# Mutating a nanobody against PTS system cellobiose-specific IIA

The target is PTS system cellobiose-specific IIA from an Erysipelotrichaceae bacterium: MKNMELTCFNIISNAGAAKSAFLDALSAIKIKQFDSAKTKLKEGEHFLREAHKTHMGIISQEASGIKTEFSLLLMHAEDQINTAEIIKILVDELIQLYPKK

The starting binder is a 120-residue nanobody (VHH): QVQLQESGGGLVQAGGSLRLSCAASGSIFSIGVTGWYRQAPGKQRELVAAINKNGATNYANSVKGRFTISRDNAANTVYLQMNSLKPEDTAVYYCNVQIFLDDGGSYSYWGQGTQVTVSS

Modelled complex:
């Protein structure tokens, strides 16, 4: 198996960075730092894309017939990427409640 | 075609330090995730330290606090600083880089390995 531990590390670290950036964007909106919030949203989207790209590597392996073994590390990676996606959705909705200028 | 070369291994007494280097023939560490693996005789290869392209790191519990992974993108090199070495750290150490693609593909590159031997 090609480096499942390294793959999961890459998912977890990028998902964590995405969650942090999205929450930072919401915090910036609350104090009317709108340009900073835009930058943080773009950073979060970049990290989430990296997590998805890495996660697609696992999906492609299974589609080619290489079976993925269950592990707590893999469950953690799945949990973190899903959580980052949910936080993005909520932050996108919460930001819409704030006036622009 | 990217090639990786480890260096810096050798014989050291318990409690000592070594610094391993993984040099690349091209600019690869800034776009991939890098891991140091080790394989002791009769054991499976295990990941001991990792660094992603953004600089985030992670370590196996057995080496936390003793080993430090770092990257110098200008030198195309990743390092493993190994302090407070123990006989159980004796292994061949390998450098690996994985690059993940948008379509779900990936590339994986391995070095030849460098022997670390820790005497009691």
């Amino acid at each position: 198996m090609k480096n499942m531990e390294l793959t999961c590390f890459n998912i977890i670290s990028n998902a964590g960075a995405a969650k942090s950036a999205f929450l930072d964007a919401l915090s910036a909106i609350k104090i009317k730092q709108f340009d900073s919030a835009k930058t943080k949203l773009k950073e979060g989207e970049h990290f989430l894309r990296e997590a998805h790209k890495t996660h697609m590597g696992i999906i492609s392996q299974e589609a080619s017939g290489i079976k993925t073994e269950f592990s707590l590390l893999l469950m953690h990676a799945e949990d973190q990427i899903n959580t980052a996606e949910i936080i993005k959705i909520l932050v996108d909705e919460l930001i819409q409640l704030y006036p622009k200028k | 075609q990217v090639q990786l070369q480890e260096s810096g291994g050798g014989l050291v007494q318990a409690g000592g330090s070594l610094r391993l280097s993984c040099a690349a023939s091209g600019s690869i560490f800034s776009i991939g995730v890098t891991g140091w693996y080790r394989q002791a005789p009769g054991k499976q290869r295990e990941l001991v330290a990792a660094i992603n392209k953004n600089g985030a790191t992670n370590y196996a519990n057995s080496v936390k606090g003793r080993f430090t992974i770092s990257r110098d993108n200008a030198a195309n090199t990743v390092y493993l600083q190994m302090n407070s070495l123990k006989p159980e750290d004796t292994a061949v150490y390998y450098c690996n880089v994985q690059i993940f693609l948008d379509d779900g593909g990936s590339y994986s590159y391995w070095g030849q390995g460098t022997q670390v031997t820790v005497s009691s």

The site is mostly helical, taking in target E5, L6, T7, F9, N10, S13 and N14, then F47, K53, T54, M56, G57 and S60, plus N3 in a loop. Numbering is sequential along each chain, with no antibody scheme, and all mutations are in the binder. Nothing here is measured in a lab: structures and outcomes alike are computed.

## 1. N58L

When N58L is introduced into the starting design, predicted binding declines. Framework N58 rests against target F9, and so does the leucine. Extra hydrophobicity apparently buys nothing at this position, and the starting design remains the running best.

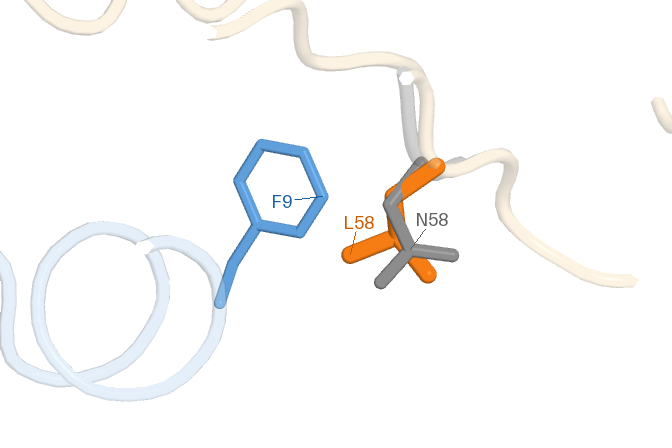
N58L beside target F9, with the old side chain gray, the new one orange and the target blue. Only one of the repeated predictions is pictured each time, with dashes for its possible hydrogen bonds; the description keeps to bonds found in a majority of the models.

## 2. D102R and S106Y

The predicted consequence of D102R with S106Y is much weaker binding. In CDR3, D102 forms salt bridges with target R49 and K53, while S106 has no steady partner. The mutant cannot be placed reliably on the target. Arginine could repel those positive residues, but the two mutations' effects cannot be separated here.

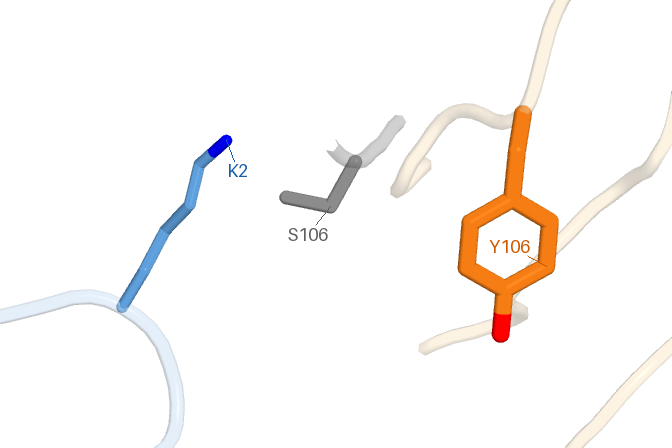
S106Y overlaid on the earlier pose, with target K2.

## 3. G35V

Incorporating G35V is expected to reduce affinity sharply. G35 in CDR1 only grazes target L6, and the mutant has no dependable binding mode. There may be too little room for a branched side chain.

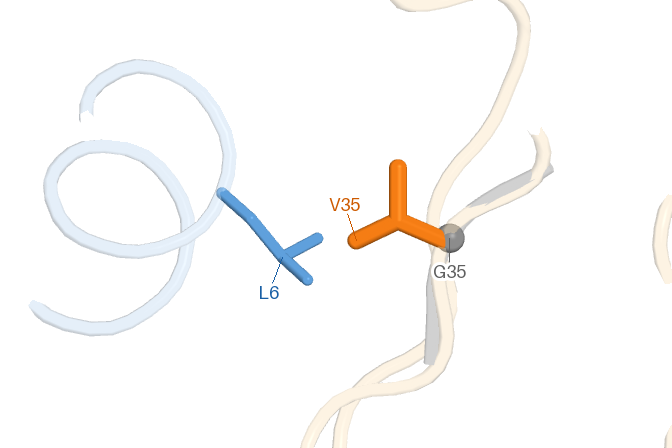
G35V overlaid on the earlier pose, with target L6.

## 4. S106E

When S106E goes into the running best, modelled binding declines steeply. Binder S106 makes no lasting target contact, yet glutamate there leaves the whole placement uncertain. The contacts do not explain this loss.

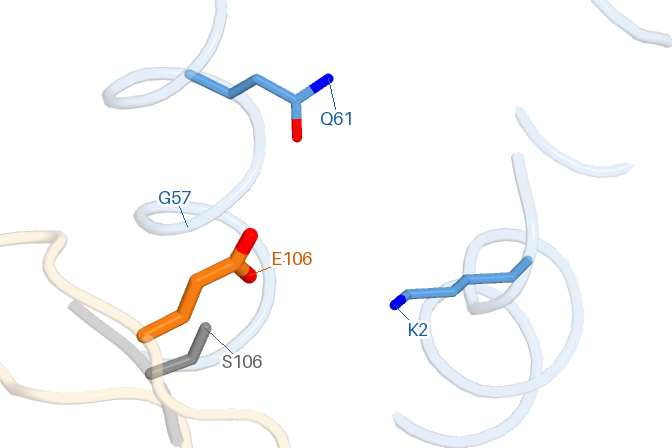
S106E with target K2, G57 and Q61.

## 5. D103V

The computed consequence of D103V is greatly weakened binding. D103 in CDR3 merely brushes target M56 and S60, and the mutant docks unconvincingly. With so little contact to lose, the cause may be a change in loop shape or solvation.

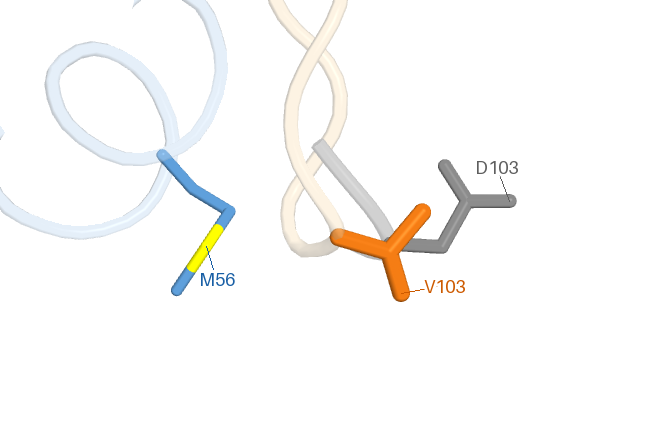
D103V overlaid on the earlier pose, with target M56.

## 6. N52S

Incorporating N52S is predicted to cut affinity heavily. N52 in CDR2 lies against target F9 and hydrogen bonds to target S13. The mutant's position is unresolved, but serine is plausibly too short to do both jobs.

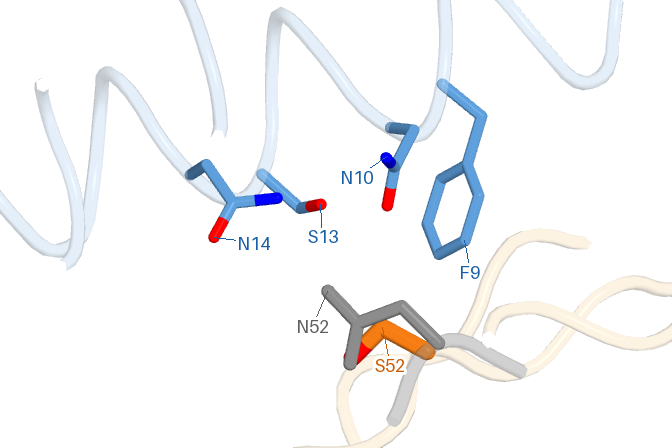
N52S overlaid on the earlier pose, with target F9, N10, S13 and N14.

## 7. I51V and N58S

When I51V and N58S are introduced together, predicted binding falls a long way. Binder I51 skims target F9, and binder N58 sits against it. No trustworthy complex emerges for the mutant. Shortening both side chains may remove support around that ring, though either could be responsible.

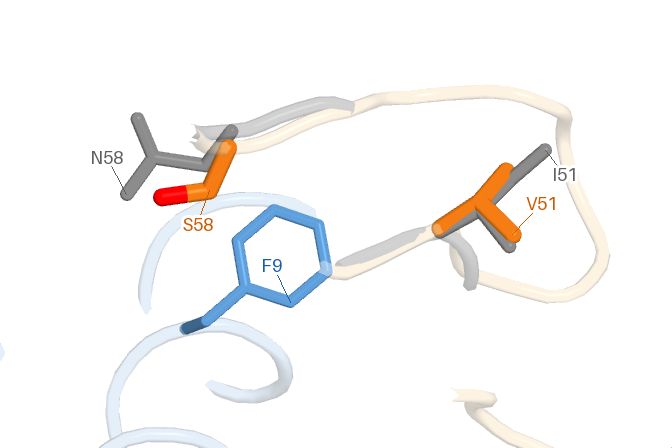
I51V and N58S overlaid on the earlier pose, with target F9.

## 8. A56S and Q98D

The expected result of A56S with Q98D is far weaker binding. A56 in CDR2 lightly touches target F9 and S13, while Q98 in CDR3 leans on target N3 and hydrogen bonds to T7. The mutant has no clear docking position. Aspartate's shorter reach and lack of a side-chain donor could matter, but A56S may contribute too.

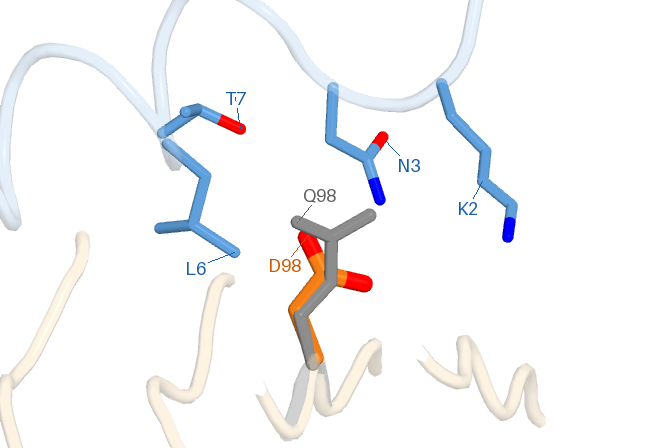
Q98D overlaid on the earlier pose, with target K2, N3, L6 and T7.

## 9. D102Y

Incorporating D102Y greatly reduces computed affinity. Neutral tyrosine cannot keep the salt bridges to target R49 and K53, and no reliable pose is found. Like the mutant containing D102R, this suggests that the starting design benefits from a negative charge here.

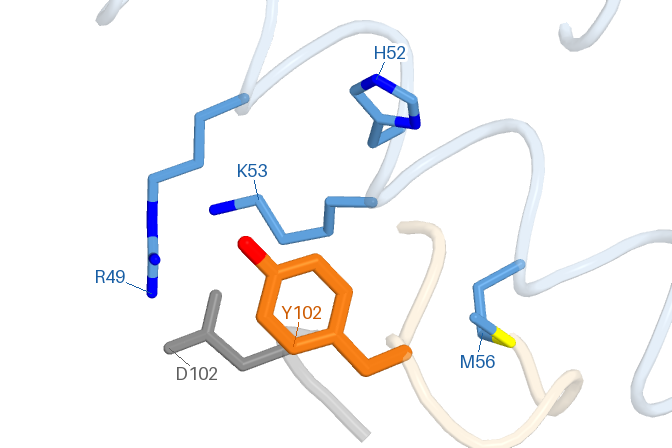
D102Y overlaid on the earlier pose, with target R49, H52, K53 and M56.

## 10. Q98R

When Q98R enters the running best, predicted binding drops sharply. Glutamine's contacts with target N3 and T7 give way to an uncertain arrangement. Both charged replacements appear in poor mutants, so a neutral amide may suit this polar patch, although only arginine is tested alone.

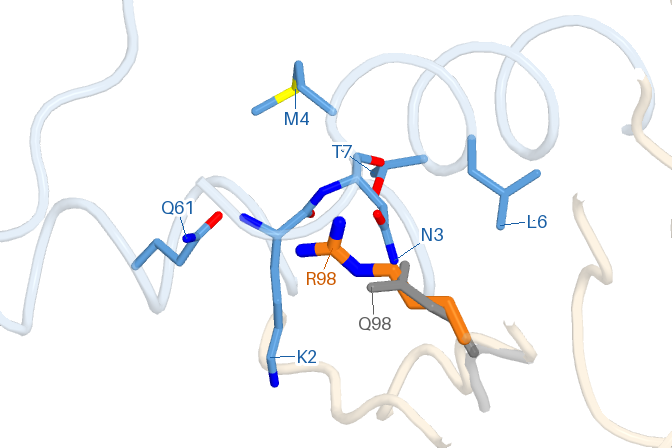
Q98R overlaid on the earlier pose, with target residues including N3, L6 and T7.

## 11. N52T

The modelled consequence of N52T is severely weakened binding. As with serine, the mutant finds no convincing fit. A short hydroxyl side chain seems a poor substitute for asparagine between target F9 and S13.

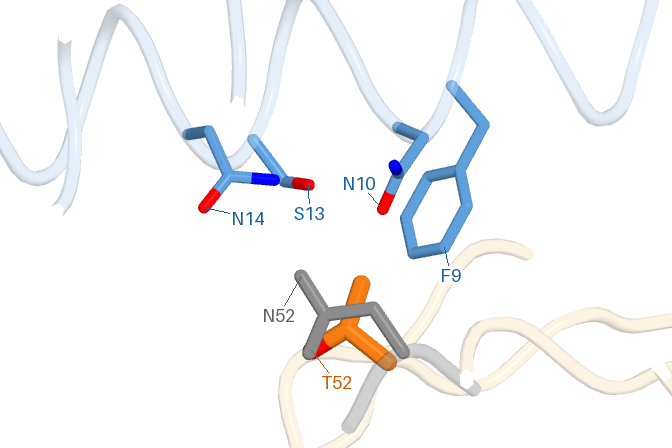
N52T overlaid on the earlier pose, with target F9, N10, S13 and N14.

## 12. G35Y and D103T

Incorporating G35Y and D103T is expected to lower affinity greatly. Binder G35 makes only glancing contact with target L6, as binder D103 does with target M56 and S60. The new contacts cannot be assigned. Valine fares badly at each position alone, so either mutation could be the problem.

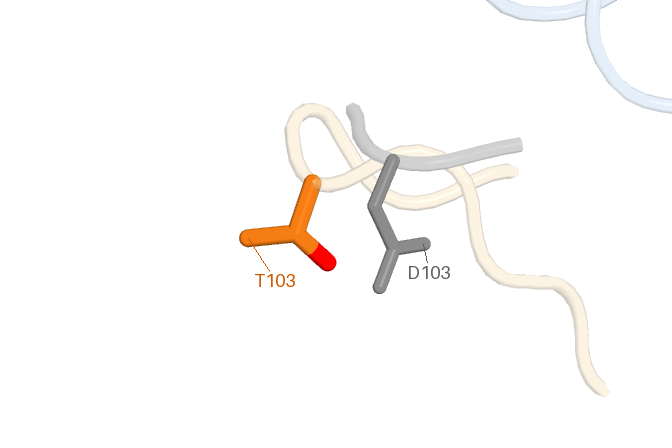
D103T overlaid on the earlier pose, with no target residue close enough to draw.

## 13. G104P

When G104P is introduced, computed binding deteriorates badly. G104 in CDR3 just reaches target M56, G57 and S60, and the mutant has no settled orientation. Proline restricts the backbone and may forbid a turn that glycine allows.

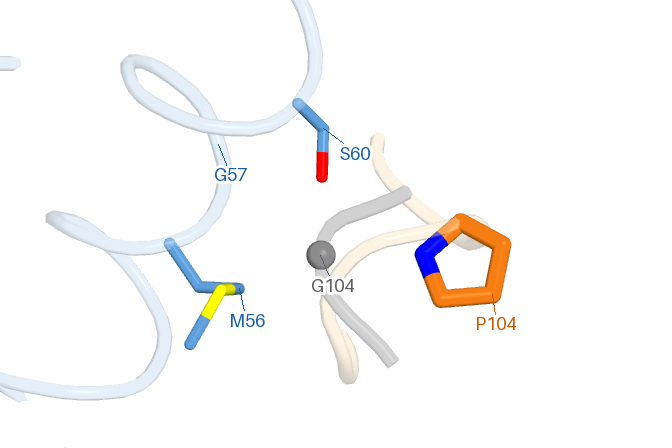
G104P overlaid on the earlier pose, with target M56, G57 and S60.

## 14. A56E and G104D

The predicted effect of A56E with G104D is a large loss of binding. Binder A56 sits at the fringe of target F9 and S13, and binder G104 at the fringe of target M56, G57 and S60. The mutant's placement is doubtful, perhaps because one or both spots cannot accept added bulk and charge. The starting design is still the running best.

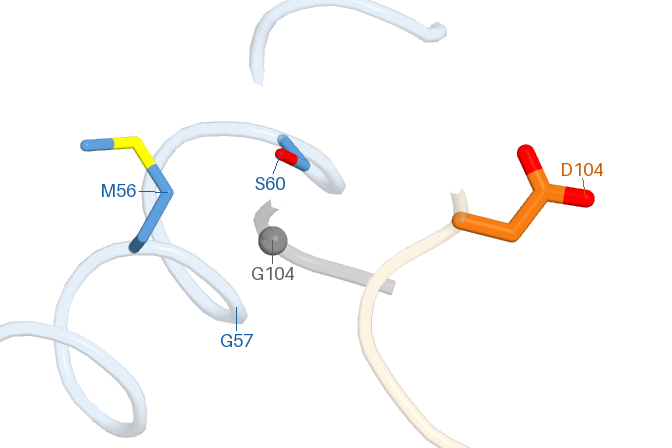
G104D overlaid on the earlier pose, with target M56, G57 and S60.

## 15. F100Y and S106T

Incorporating F100Y and S106T boosts predicted affinity. In CDR3, Y100 keeps phenylalanine's packing against target T7, K53 and T54 and adds a hydrogen bond to T7. Binder T106 now grazes target G57, where serine had no steady contact. Elsewhere, binder N52 gains a hydrogen bond to target N10.

Adding a hydroxyl while preserving the ring is an appealing explanation, but neither mutation is tested alone. Both are carried forward in the new running best.

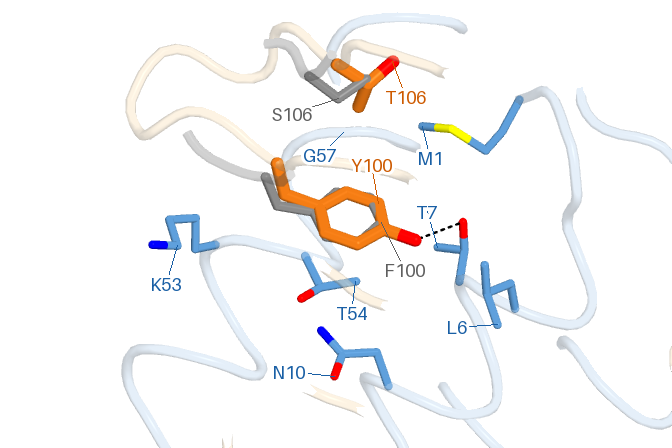
F100Y and S106T with target residues including T7, N10, K53, T54 and G57.

## 16. L101G

When L101G is introduced into this running best, modelled binding declines steeply. L101 in CDR3 hardly contacts target K53, yet the mutant loses a dependable pose. Glycine may loosen the loop that positions neighboring Y100.

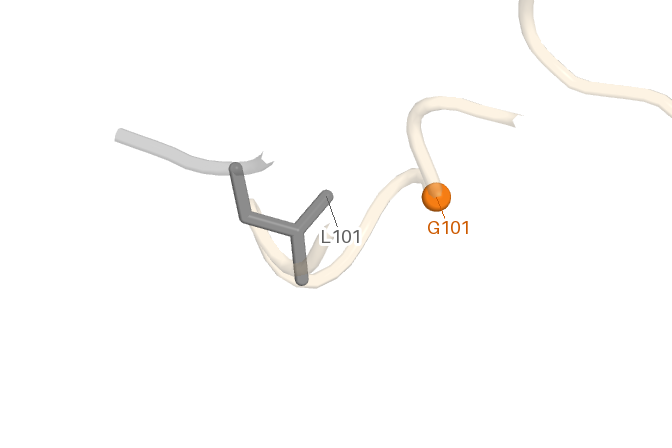
L101G overlaid on the earlier pose, with no target residue close enough to draw.

## 17. K53A

The predicted consequence of K53A is strengthened binding. Binder K53, in CDR2, lies against target E50 and forms a salt bridge with it, but also sits near the target's own K53. Alanine makes no steady target contact. Relief of lysine-to-lysine repulsion may outweigh the lost bridge, which is a reason to judge a charge pair by its surroundings too. K53A joins the running best.

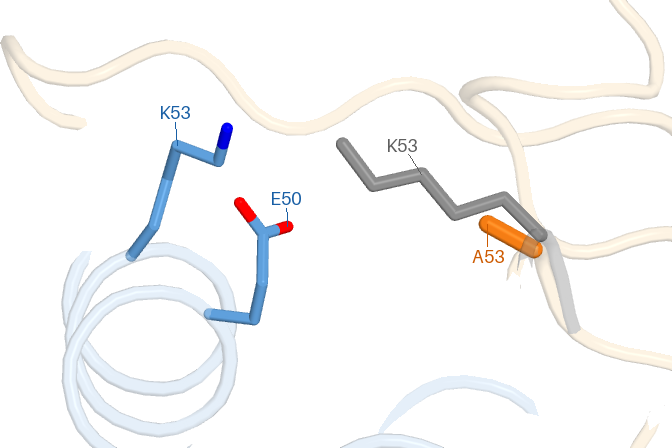
Binder K53A with target E50 and K53.

## 18. V33W

Incorporating V33W is expected to reduce affinity drastically. V33 in CDR1 nestles against target L6, F9 and N10, whereas the mutant cannot be docked with confidence. Tryptophan is probably too large for that space, and valine stays.

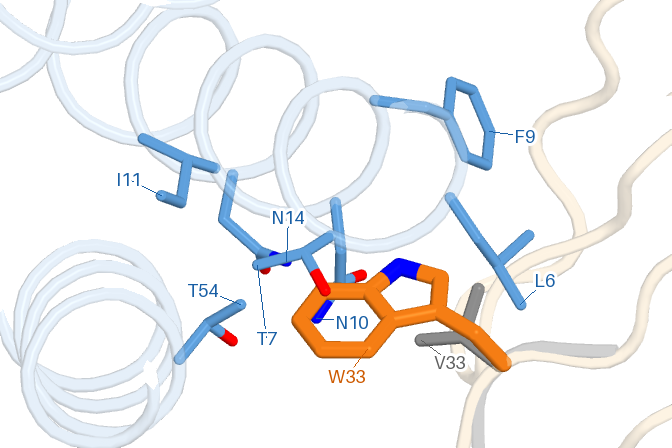
V33W overlaid on the earlier pose, with target residues including L6, F9 and N10.

## What this target wants from a binder

The overall best design carries K53A, F100Y and S106T: QVQLQESGGGLVQAGGSLRLSCAASGSIFSIGVTGWYRQAPGKQRELVAAINANGATNYANSVKGRFTISRDNAANTVYLQMNSLKPEDTAVYYCNVQIYLDDGGTYSYWGQGTQVTVSS

Its predicted binding is far better than that of the start, and its modelled interface is moderately confident.

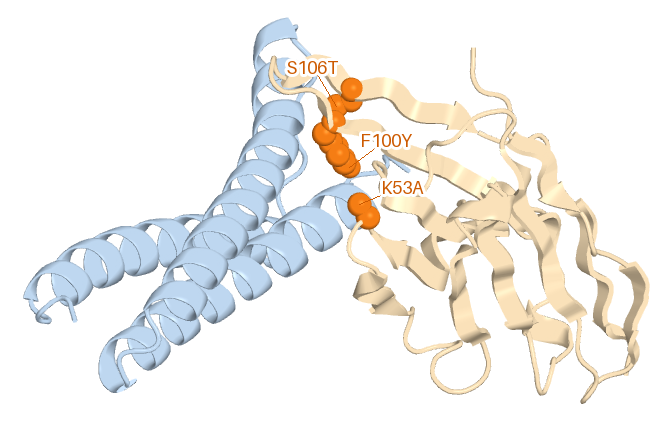
The final complex, with the target pale blue, the binder pale orange and side chains that differ from the start as orange spheres.

The predictions favor compact packing around target L6 and F9, supplied by binder V33, L47, A50, N52 and N58. They prefer asparagine at binder position 52, where it hydrogen bonds to target N10 and S13, while binder N54 bonds to target N14 and rests on F47. Target N3 is met by neutral polar side chains: binder Y37, N96, Q98 and S108.

In CDR3, they favor Y100 against target T7, K53 and T54, together with binder T106, and glycine at 104, whose backbone bonds to target S60. In CDR2, alanine is preferred to lysine at 53. Binder D102 looks worth keeping, although its salt bridges are not among the final design's steady contacts.

The predictions argue against bulk at binder positions 33 and 35, serine or threonine at 52, leucine at 58, arginine at 98 and glutamate at 106. They also counsel care with binder L101, D103 and G104, where even a residue with little target contact can be costly to replace.